# Shaping a nanobody against an Ogr/Delta-type zinc finger protein

An aspartate, set on a strand just beyond a loop tyrosine, marks this site on the zinc finger Ogr/Delta-type domain-containing protein from Eubacteriales. The binder is a nanobody (VHH), and numbering runs sequentially along each chain. Every structure and binding outcome here is computed, and none comes from an experiment.

Target sequence: MNLKNPINHNCNIKCPKCNHTYLYDFKIEDIKKSTPRKSSVKNSYEFLTYLICKNPLCNYDIEIKGQVIENPSNILDSIKITSIK

Starting nanobody: EVQLLESGGGEVQPGGSLRLSCAASGFTISNYLMSWYRQAPGKQREWVSIITFNGRTRYAESVKGRFTISRDNAKNTLYLQMSSLRAEDTAVYYCARVLNGYTRIQSEKAVDYWGQGTLVTVKP

Computed backbone of the complex, before any changes:
């Protein structure tokens, strides 16, 4: 079951290659629920994306992993970036 | 003008190999995420593989271990080496340029340019 509503997320991300921090916008959509069994009210979704470093001298593709929590279902609770590589 | 031109498709026996090529023009391939997709007759187009700026690769589970995505930046060309081909691999294969920032890298919504496709037929 996919996340029903797209979420626009803005966050500062420090590039692991050049160490410069920029603000990125990305849309969280088309992600599958990662909760393995019936959770009565809470849904967890995991996502993966690639963002191109905004430093024009860098060109690094930053791998971003994260998690969206709905609690209860269809109500956004939190967005957490779990990995930046 | 951005163009993607696939080649290398054809007929092959089960267990055989083919190498697909995608010649890119109008942009520098190493500055983009690049993917292969395929569409079997009567089915929805599905994601096969992606290669990133840094050369990171990911594969659909159905092709993992059998297909290898690569590129030659000097020739501005994307490749898909296919091995151990099966009847279910029969499809039109598409080269695709992918926008960054999409959280489901398998989604066609992430694609901004498609090639015309090249047919791969694996005989039963």
């Amino acid at each position: 079951m996919n996340l029903k509503n797209p979420i626009n997320h803005n966050c500062n991300i420090k590039c692991p290659k050049c160490n410069h921090t920029y603000l990125y916008d990305f849309k969280i959509e088309d992600i599958k629920k990662s909760t393995p069994r019936k959770s009565s009210v809470k849904n967890s979704y995991e996502f993966l994306t690639y963002l191109i470093c905004k430093n024009p001298l860098c060109n690094y593709d930053i791998e971003i992993k994260g998690q969206v929590i709905e609690n209860p279902s269809n109500i956004l609770d939190s967005i957490k970036i779990t990995s930046i590589k | 003008e951005v163009q993607l031109l696939e080649s290398g498709g054809g007929e092959v026996q089960p267990g055989g190999s083919l190498r697909l090529s995608c010649a890119a023009s109008g942009f520098t391939i190493s500055n983009y995420l690049m993917s292969w997709y395929r569409q079997a007759p009567g089915k929805q187009r599905e994601w096969v593989s992606i290669i990133t700026f840094n050369g990171r690769t990911r594969y659909a589970e159905s092709v993992k271990g059998r297909f290898t995505i690569s590129r030659d930046n000097a020739k501005n060309t994307l490749y898909l080496q296919m091995s151990s081909l099966r009847a279910e691999d029969t499809a039109v294969y598409y080269c695709a340029r992918v926008l960054n920032g999409y959280t489901r890298i398998q989604s066609e919504k992430a694609v901004d340019y498609w090639g015309q496709g090249t047919l791969v037929t694996v005989k039963p």

Each variant is compared with the baseline, the best design so far. Target residues are always labelled as such, and all others belong to the nanobody.

## CDR2 and the neighbouring loops

The first variant makes the replacement F53L in CDR2. The starting design has no reliable pose, so the phenylalanine's contacts are unknown. The replacement is predicted to strengthen binding and enters the baseline. L53 rests against target D61, where a smaller, more flexible side chain may fit more easily than a ring.

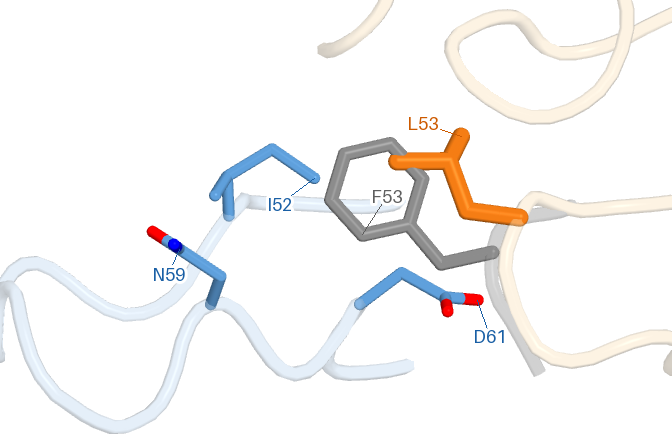
F53L, with the old side chain in gray, the new one in orange, and target I52, N59 and D61 in blue. Dashes in these pictures mark polar contacts in a single prediction; only those that persist from model to model count as bonds in the text.

In T52W/Y102K/I105W/K109M, the original T52 touches target Y50 and hydrogen-bonds to target D61. Y102 meets target E29 and T49, I105 target L48 and Y50, and K109 target D30. Binding is predicted to weaken greatly. No dependable pose emerges, possibly because two tryptophans crowd the interface.

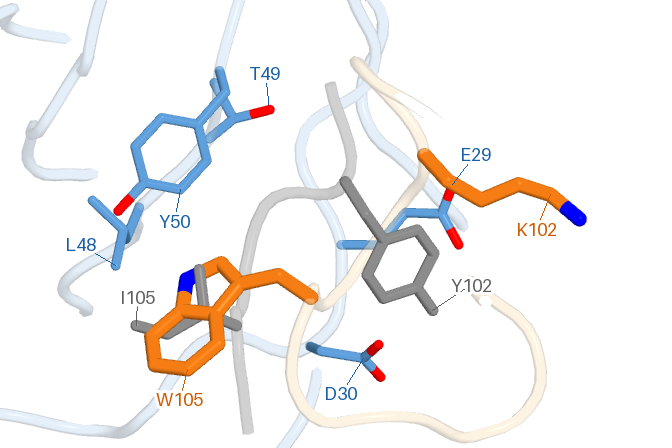
Y102K and I105W beside target E29, D30, L48, T49 and Y50.

Y32S/R58L changes a CDR1 tyrosine with no lasting target contact and an arginine that lies against target L48 and pairs with target E63. The variant is predicted to weaken binding and cannot be placed reliably. Losing the salt bridge is a plausible cause, though Y32S may contribute.

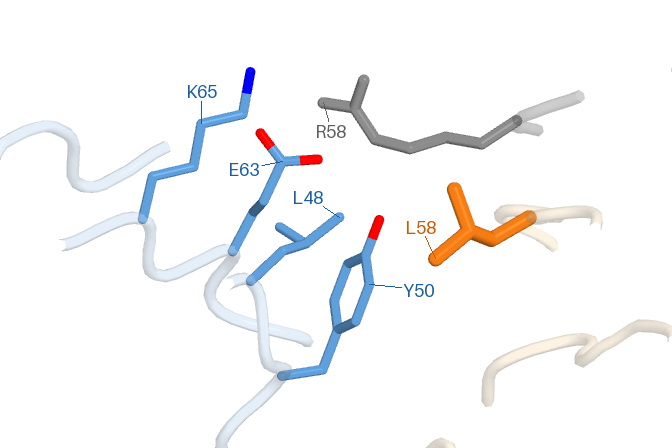
R58L near target L48, Y50, E63 and K65.

N100P replaces a CDR3 asparagine that leans on target I52. It is predicted to strengthen binding greatly and is carried forward. Proline keeps that contact, while N31 gains a hydrogen bond to target N59, and T52 and L53 engage target D61 more fully. A compact nonpolar residue probably suits the isoleucine, and proline may also steady the loop.

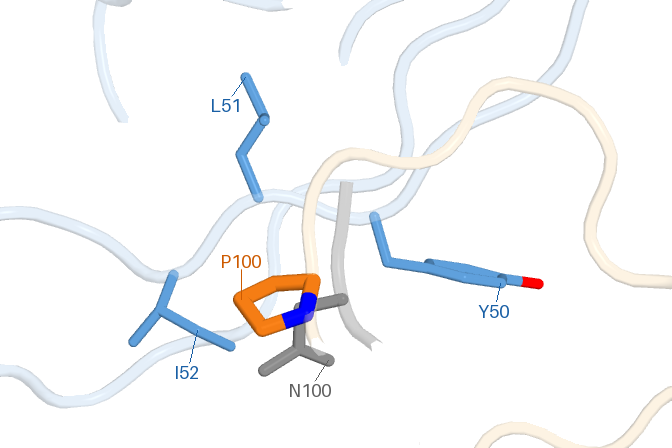
N100P beside target Y50, L51 and I52.

## The surface around target D61

R56Y replaces an arginine that touches target Y50, forms a salt bridge with target D61, and hydrogen-bonds to target Y60 and the backbones of target D61 and K85. The prediction is much weaker binding, with no trustworthy pose. Tyrosine presumably cannot stand in for a charged group that donates hydrogen bonds in several directions.

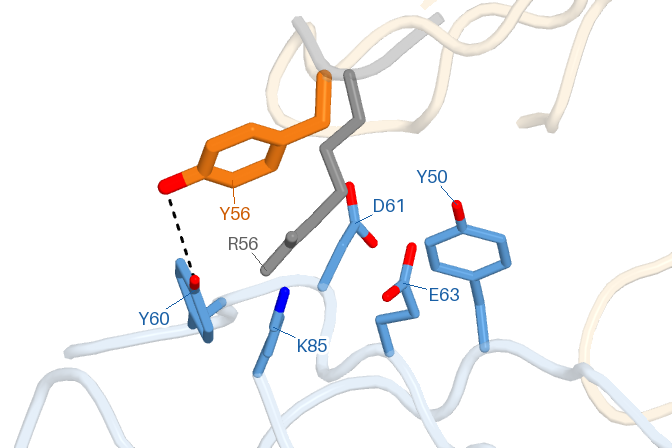
R56Y among target Y50, Y60, D61, E63 and K85.

R56D puts a short acid into the same network. This too is predicted to weaken binding sharply. Its contacts cannot be assigned, but repulsion from target D61 would likely compound the loss of arginine's bonds.

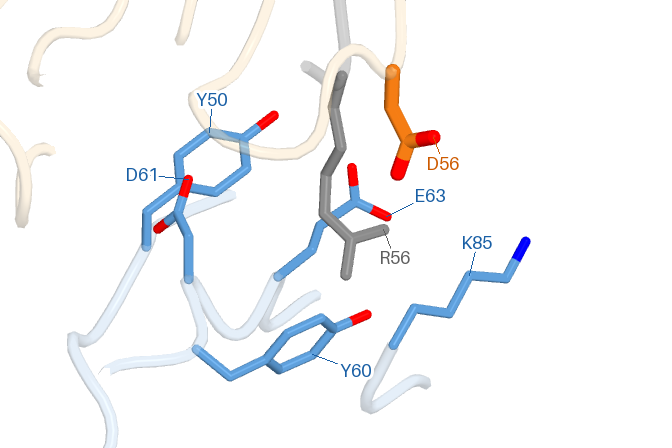
R56D among target Y50, Y60, D61, E63 and K85.

N31T/T52R/R56K/T103D alters that arginine, N31 at target N59, and T52 at target Y50 and D61. It also replaces T103, which nestles against target F26, I28 and F47 and bonds to the backbone of target E29. Predicted binding weakens greatly, and the pose becomes uncertain. Placing an acid among hydrophobic residues may be costly, and lysine at 56 cannot be judged separately.

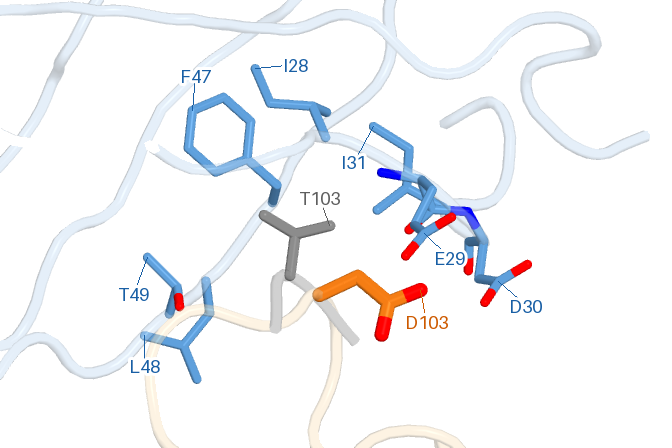
T103D laid onto the earlier design's pose, near target I28, E29, F47 and T49.

## CDR3 along the target's strands

G101P replaces a glycine whose backbone hydrogen-bonds to target T49 and Y50. It is predicted to weaken binding severely, leaving no credible pose. Proline lacks an amide hydrogen and restricts backbone angles, either of which could disrupt this pairing.

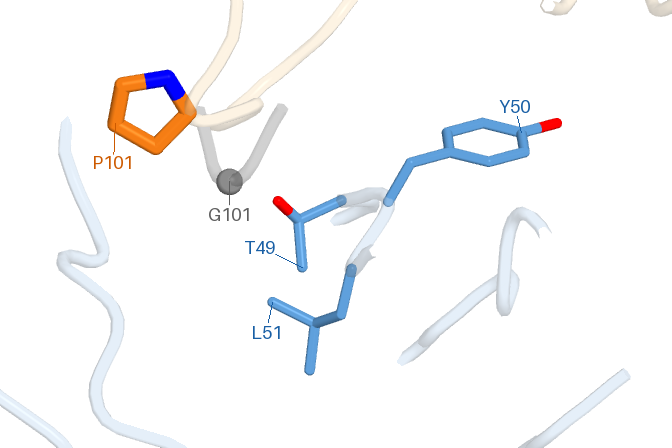
G101P beside target T49, Y50 and L51.

Next door, Y102L changes a residue whose steady contact in this baseline is a backbone hydrogen bond to target T49. Binding is predicted to be far weaker. Leucine retains that bond, but G101 loses its bond to target T49 and N31 its bond to target N59. The direct contacts do not explain the result, though the ring may help shape the loop.

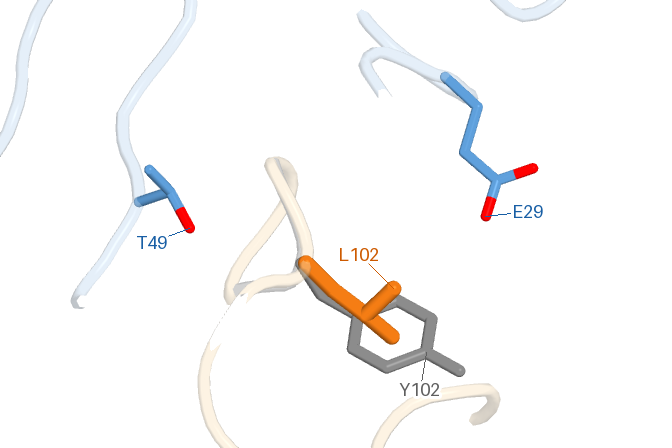
Y102L near target E29 and T49.

R104Y removes an arginine that touches target D30 and sits near the like charge of target K32. Predicted binding is essentially unchanged, so R104 stays. The tyrosine lies against target T49 and Y50, and G101 and Y102 reach target K27, but N31 and L53 let go of target N59 and D61. These gains and losses may cancel.

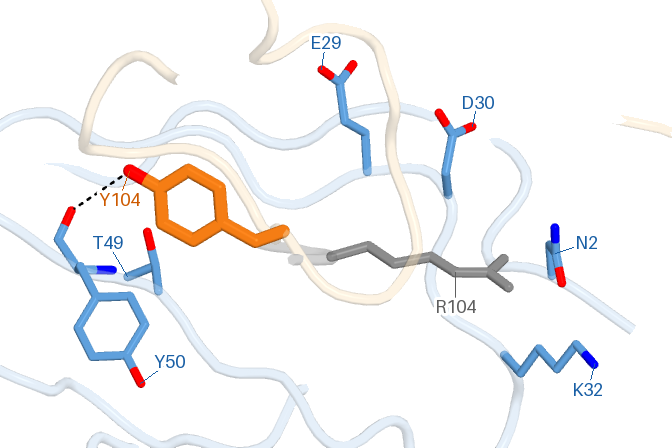
R104Y with target D30, K32, T49 and Y50.

P100V/T103H changes the proline on target I52 and the threonine against target F26, I28 and F47. The pair is predicted to strengthen binding and becomes the baseline. V100 touches target L51 as well as I52. H103 keeps the hydrophobic contacts and hydrogen-bonds to target Y45 and the backbone of target K27, a residue that G101 and Y102 also engage. Closer CDR3 contact seems to outweigh the loss of the N31 and L53 contacts, though neither replacement can take sole credit.

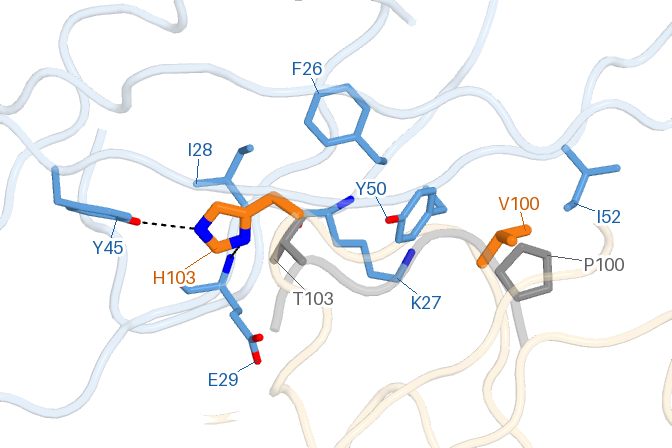
T103H and P100V with target F26, K27, I28, Y45 and I52.

H103V then exchanges that histidine, with its bonds to target K27 and Y45, for a small hydrophobic residue. On this baseline, the replacement is predicted to weaken binding greatly. Valine still touches target F26, I28 and F47, but those hydrogen bonds vanish, as does the salt bridge from R56 to target D61. In this setting, packing alone apparently fails to make up for them.

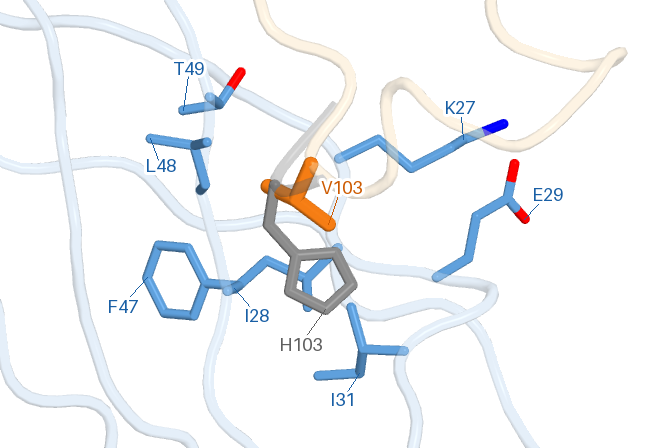
H103V near target K27, I28, F47 and T49.

## Across CDR2 and CDR3

R56Y/V100Y/Y102R/S107G spans both loops. R56 binds target D61 and K85, V100 touches target L51 and I52, Y102 meets target K27 and T49, and S107 hydrogen-bonds to target E29. The variant is predicted to weaken binding markedly and has no settled pose. R56Y, already damaging alone, is a likely contributor.

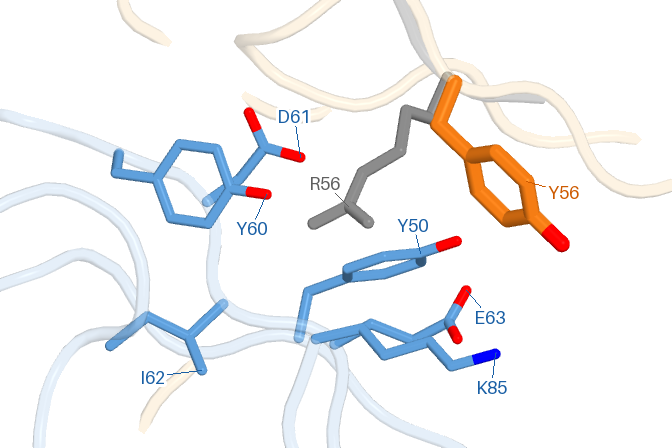
R56Y laid onto the earlier design's pose, near target Y60, D61, E63 and K85.

N54Q/V100P/H103V/S107G lengthens an asparagine that hydrogen-bonds to target D61. It also changes V100 at target L51 and I52, H103 at target K27 and Y45, and S107 at target E29. Together these are predicted to strengthen binding, and all are carried forward. Q54 lies against target Y60 and D61 and bonds to the backbone of target N59, while L53 regains target D61. P100 rests on target I52, and G107 makes no lasting contact.

V103 now pairs its backbone with target K27 and touches target V68 as well as F26, I28 and F47. A replacement that is costly alone can thus belong to a favorable combination, perhaps because its companions seat the loop differently.

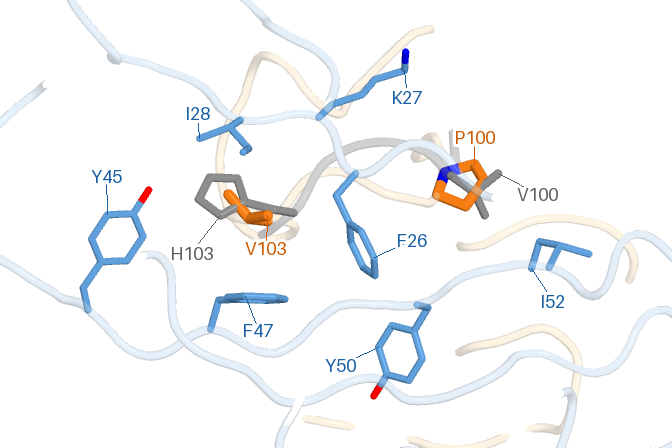
H103V and V100P with target F26, K27, I28, F47 and I52.

L33I/L53V/Q54N/V103Y alters L33 on target Y50, L53 on target I52 and D61, Q54 along target N59 to D61, and V103 in its hydrophobic cluster. Much weaker binding is predicted, without a reliable pose. Tyrosine may be too large at 103, although the other replacements could also loosen the fit.

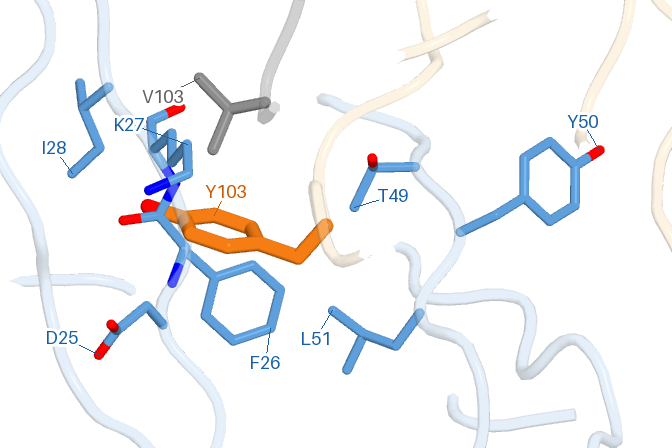
V103Y laid onto the earlier design's pose, near target F26, K27, I28 and T49.

L53R/K109N replaces the leucine on target I52 and D61 and a lysine that touches target E29 and pairs with target D30. The variant is predicted to weaken binding. The pose shifts and R53 forms a salt bridge with target D61, but T52, Q54 and R56 each lose a bond to it, and N109 only grazes target L48. The new arginine may be competing for an acid that already has partners.

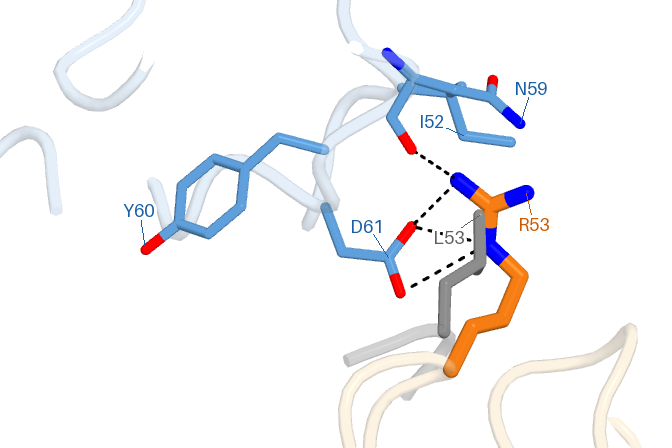
L53R beside target I52, N59, Y60 and D61.

R56M/Y102S/V103D/R104Y changes the arginine at target D61, the tyrosine on target K27 and E29, the valine in the hydrophobic cluster, and an arginine that just brushes target E29 and D30. Binding is predicted to weaken greatly, and no clear pose remains. Losing the salt bridge while burying an acid is a likely explanation.

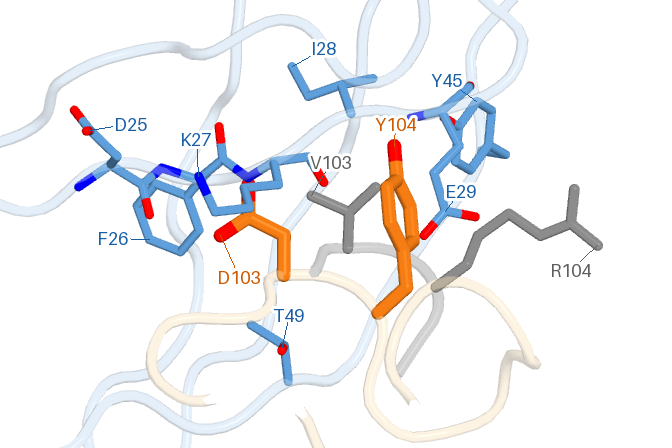
V103D and R104Y laid onto the earlier design's pose, near target F26, K27, I28, E29 and Y45.

## The interface as a whole

The best design carries F53L/N54Q/N100P/T103V/S107G relative to the start. It has a confidently modelled interface and is predicted to bind far more strongly.

Best design: EVQLLESGGGEVQPGGSLRLSCAASGFTISNYLMSWYRQAPGKQREWVSIITLQGRTRYAESVKGRFTISRDNAKNTLYLQMSSLRAEDTAVYYCARVLPGYVRIQGEKAVDYWGQGTLVTVKP

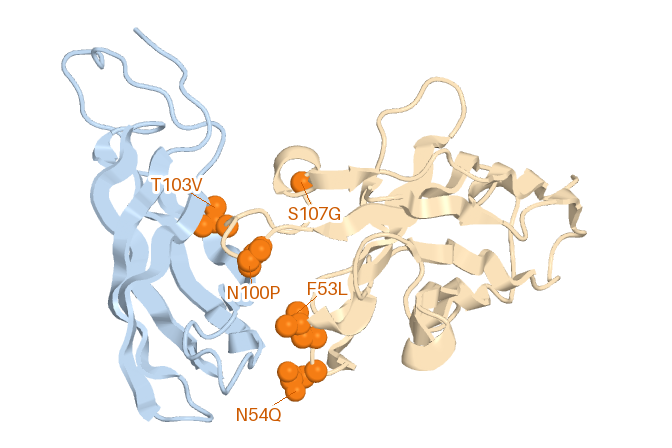
The whole final complex, with the target pale blue, the binder pale orange, and side chains that differ from the start as orange spheres.

The predictions favor a CDR2 that surrounds target D61, with threonine at 52, leucine at 53, glutamine at 54 and, most clearly, arginine at 56. On the flanks, L33 touches target Y50, and R58 and K109 supply positive charges for target E63 and D30.

In CDR3, they favor a compact nonpolar residue at 100 against target I52, glycine at 101 for backbone pairing, and tyrosine at 102. Position 103 does best when it both packs among target F26, I28 and F47 and pairs with the backbone of target K27, which histidine or valine can do in the appropriate surrounding sequence. Position 104 tolerates arginine or tyrosine.

The predictions argue against replacing R56, putting proline at 101 or trading Y102 for leucine. With less certainty, because they appear only in combinations, they also disfavor an acid or tyrosine at 103, a bulky residue at 52 and arginine at 53.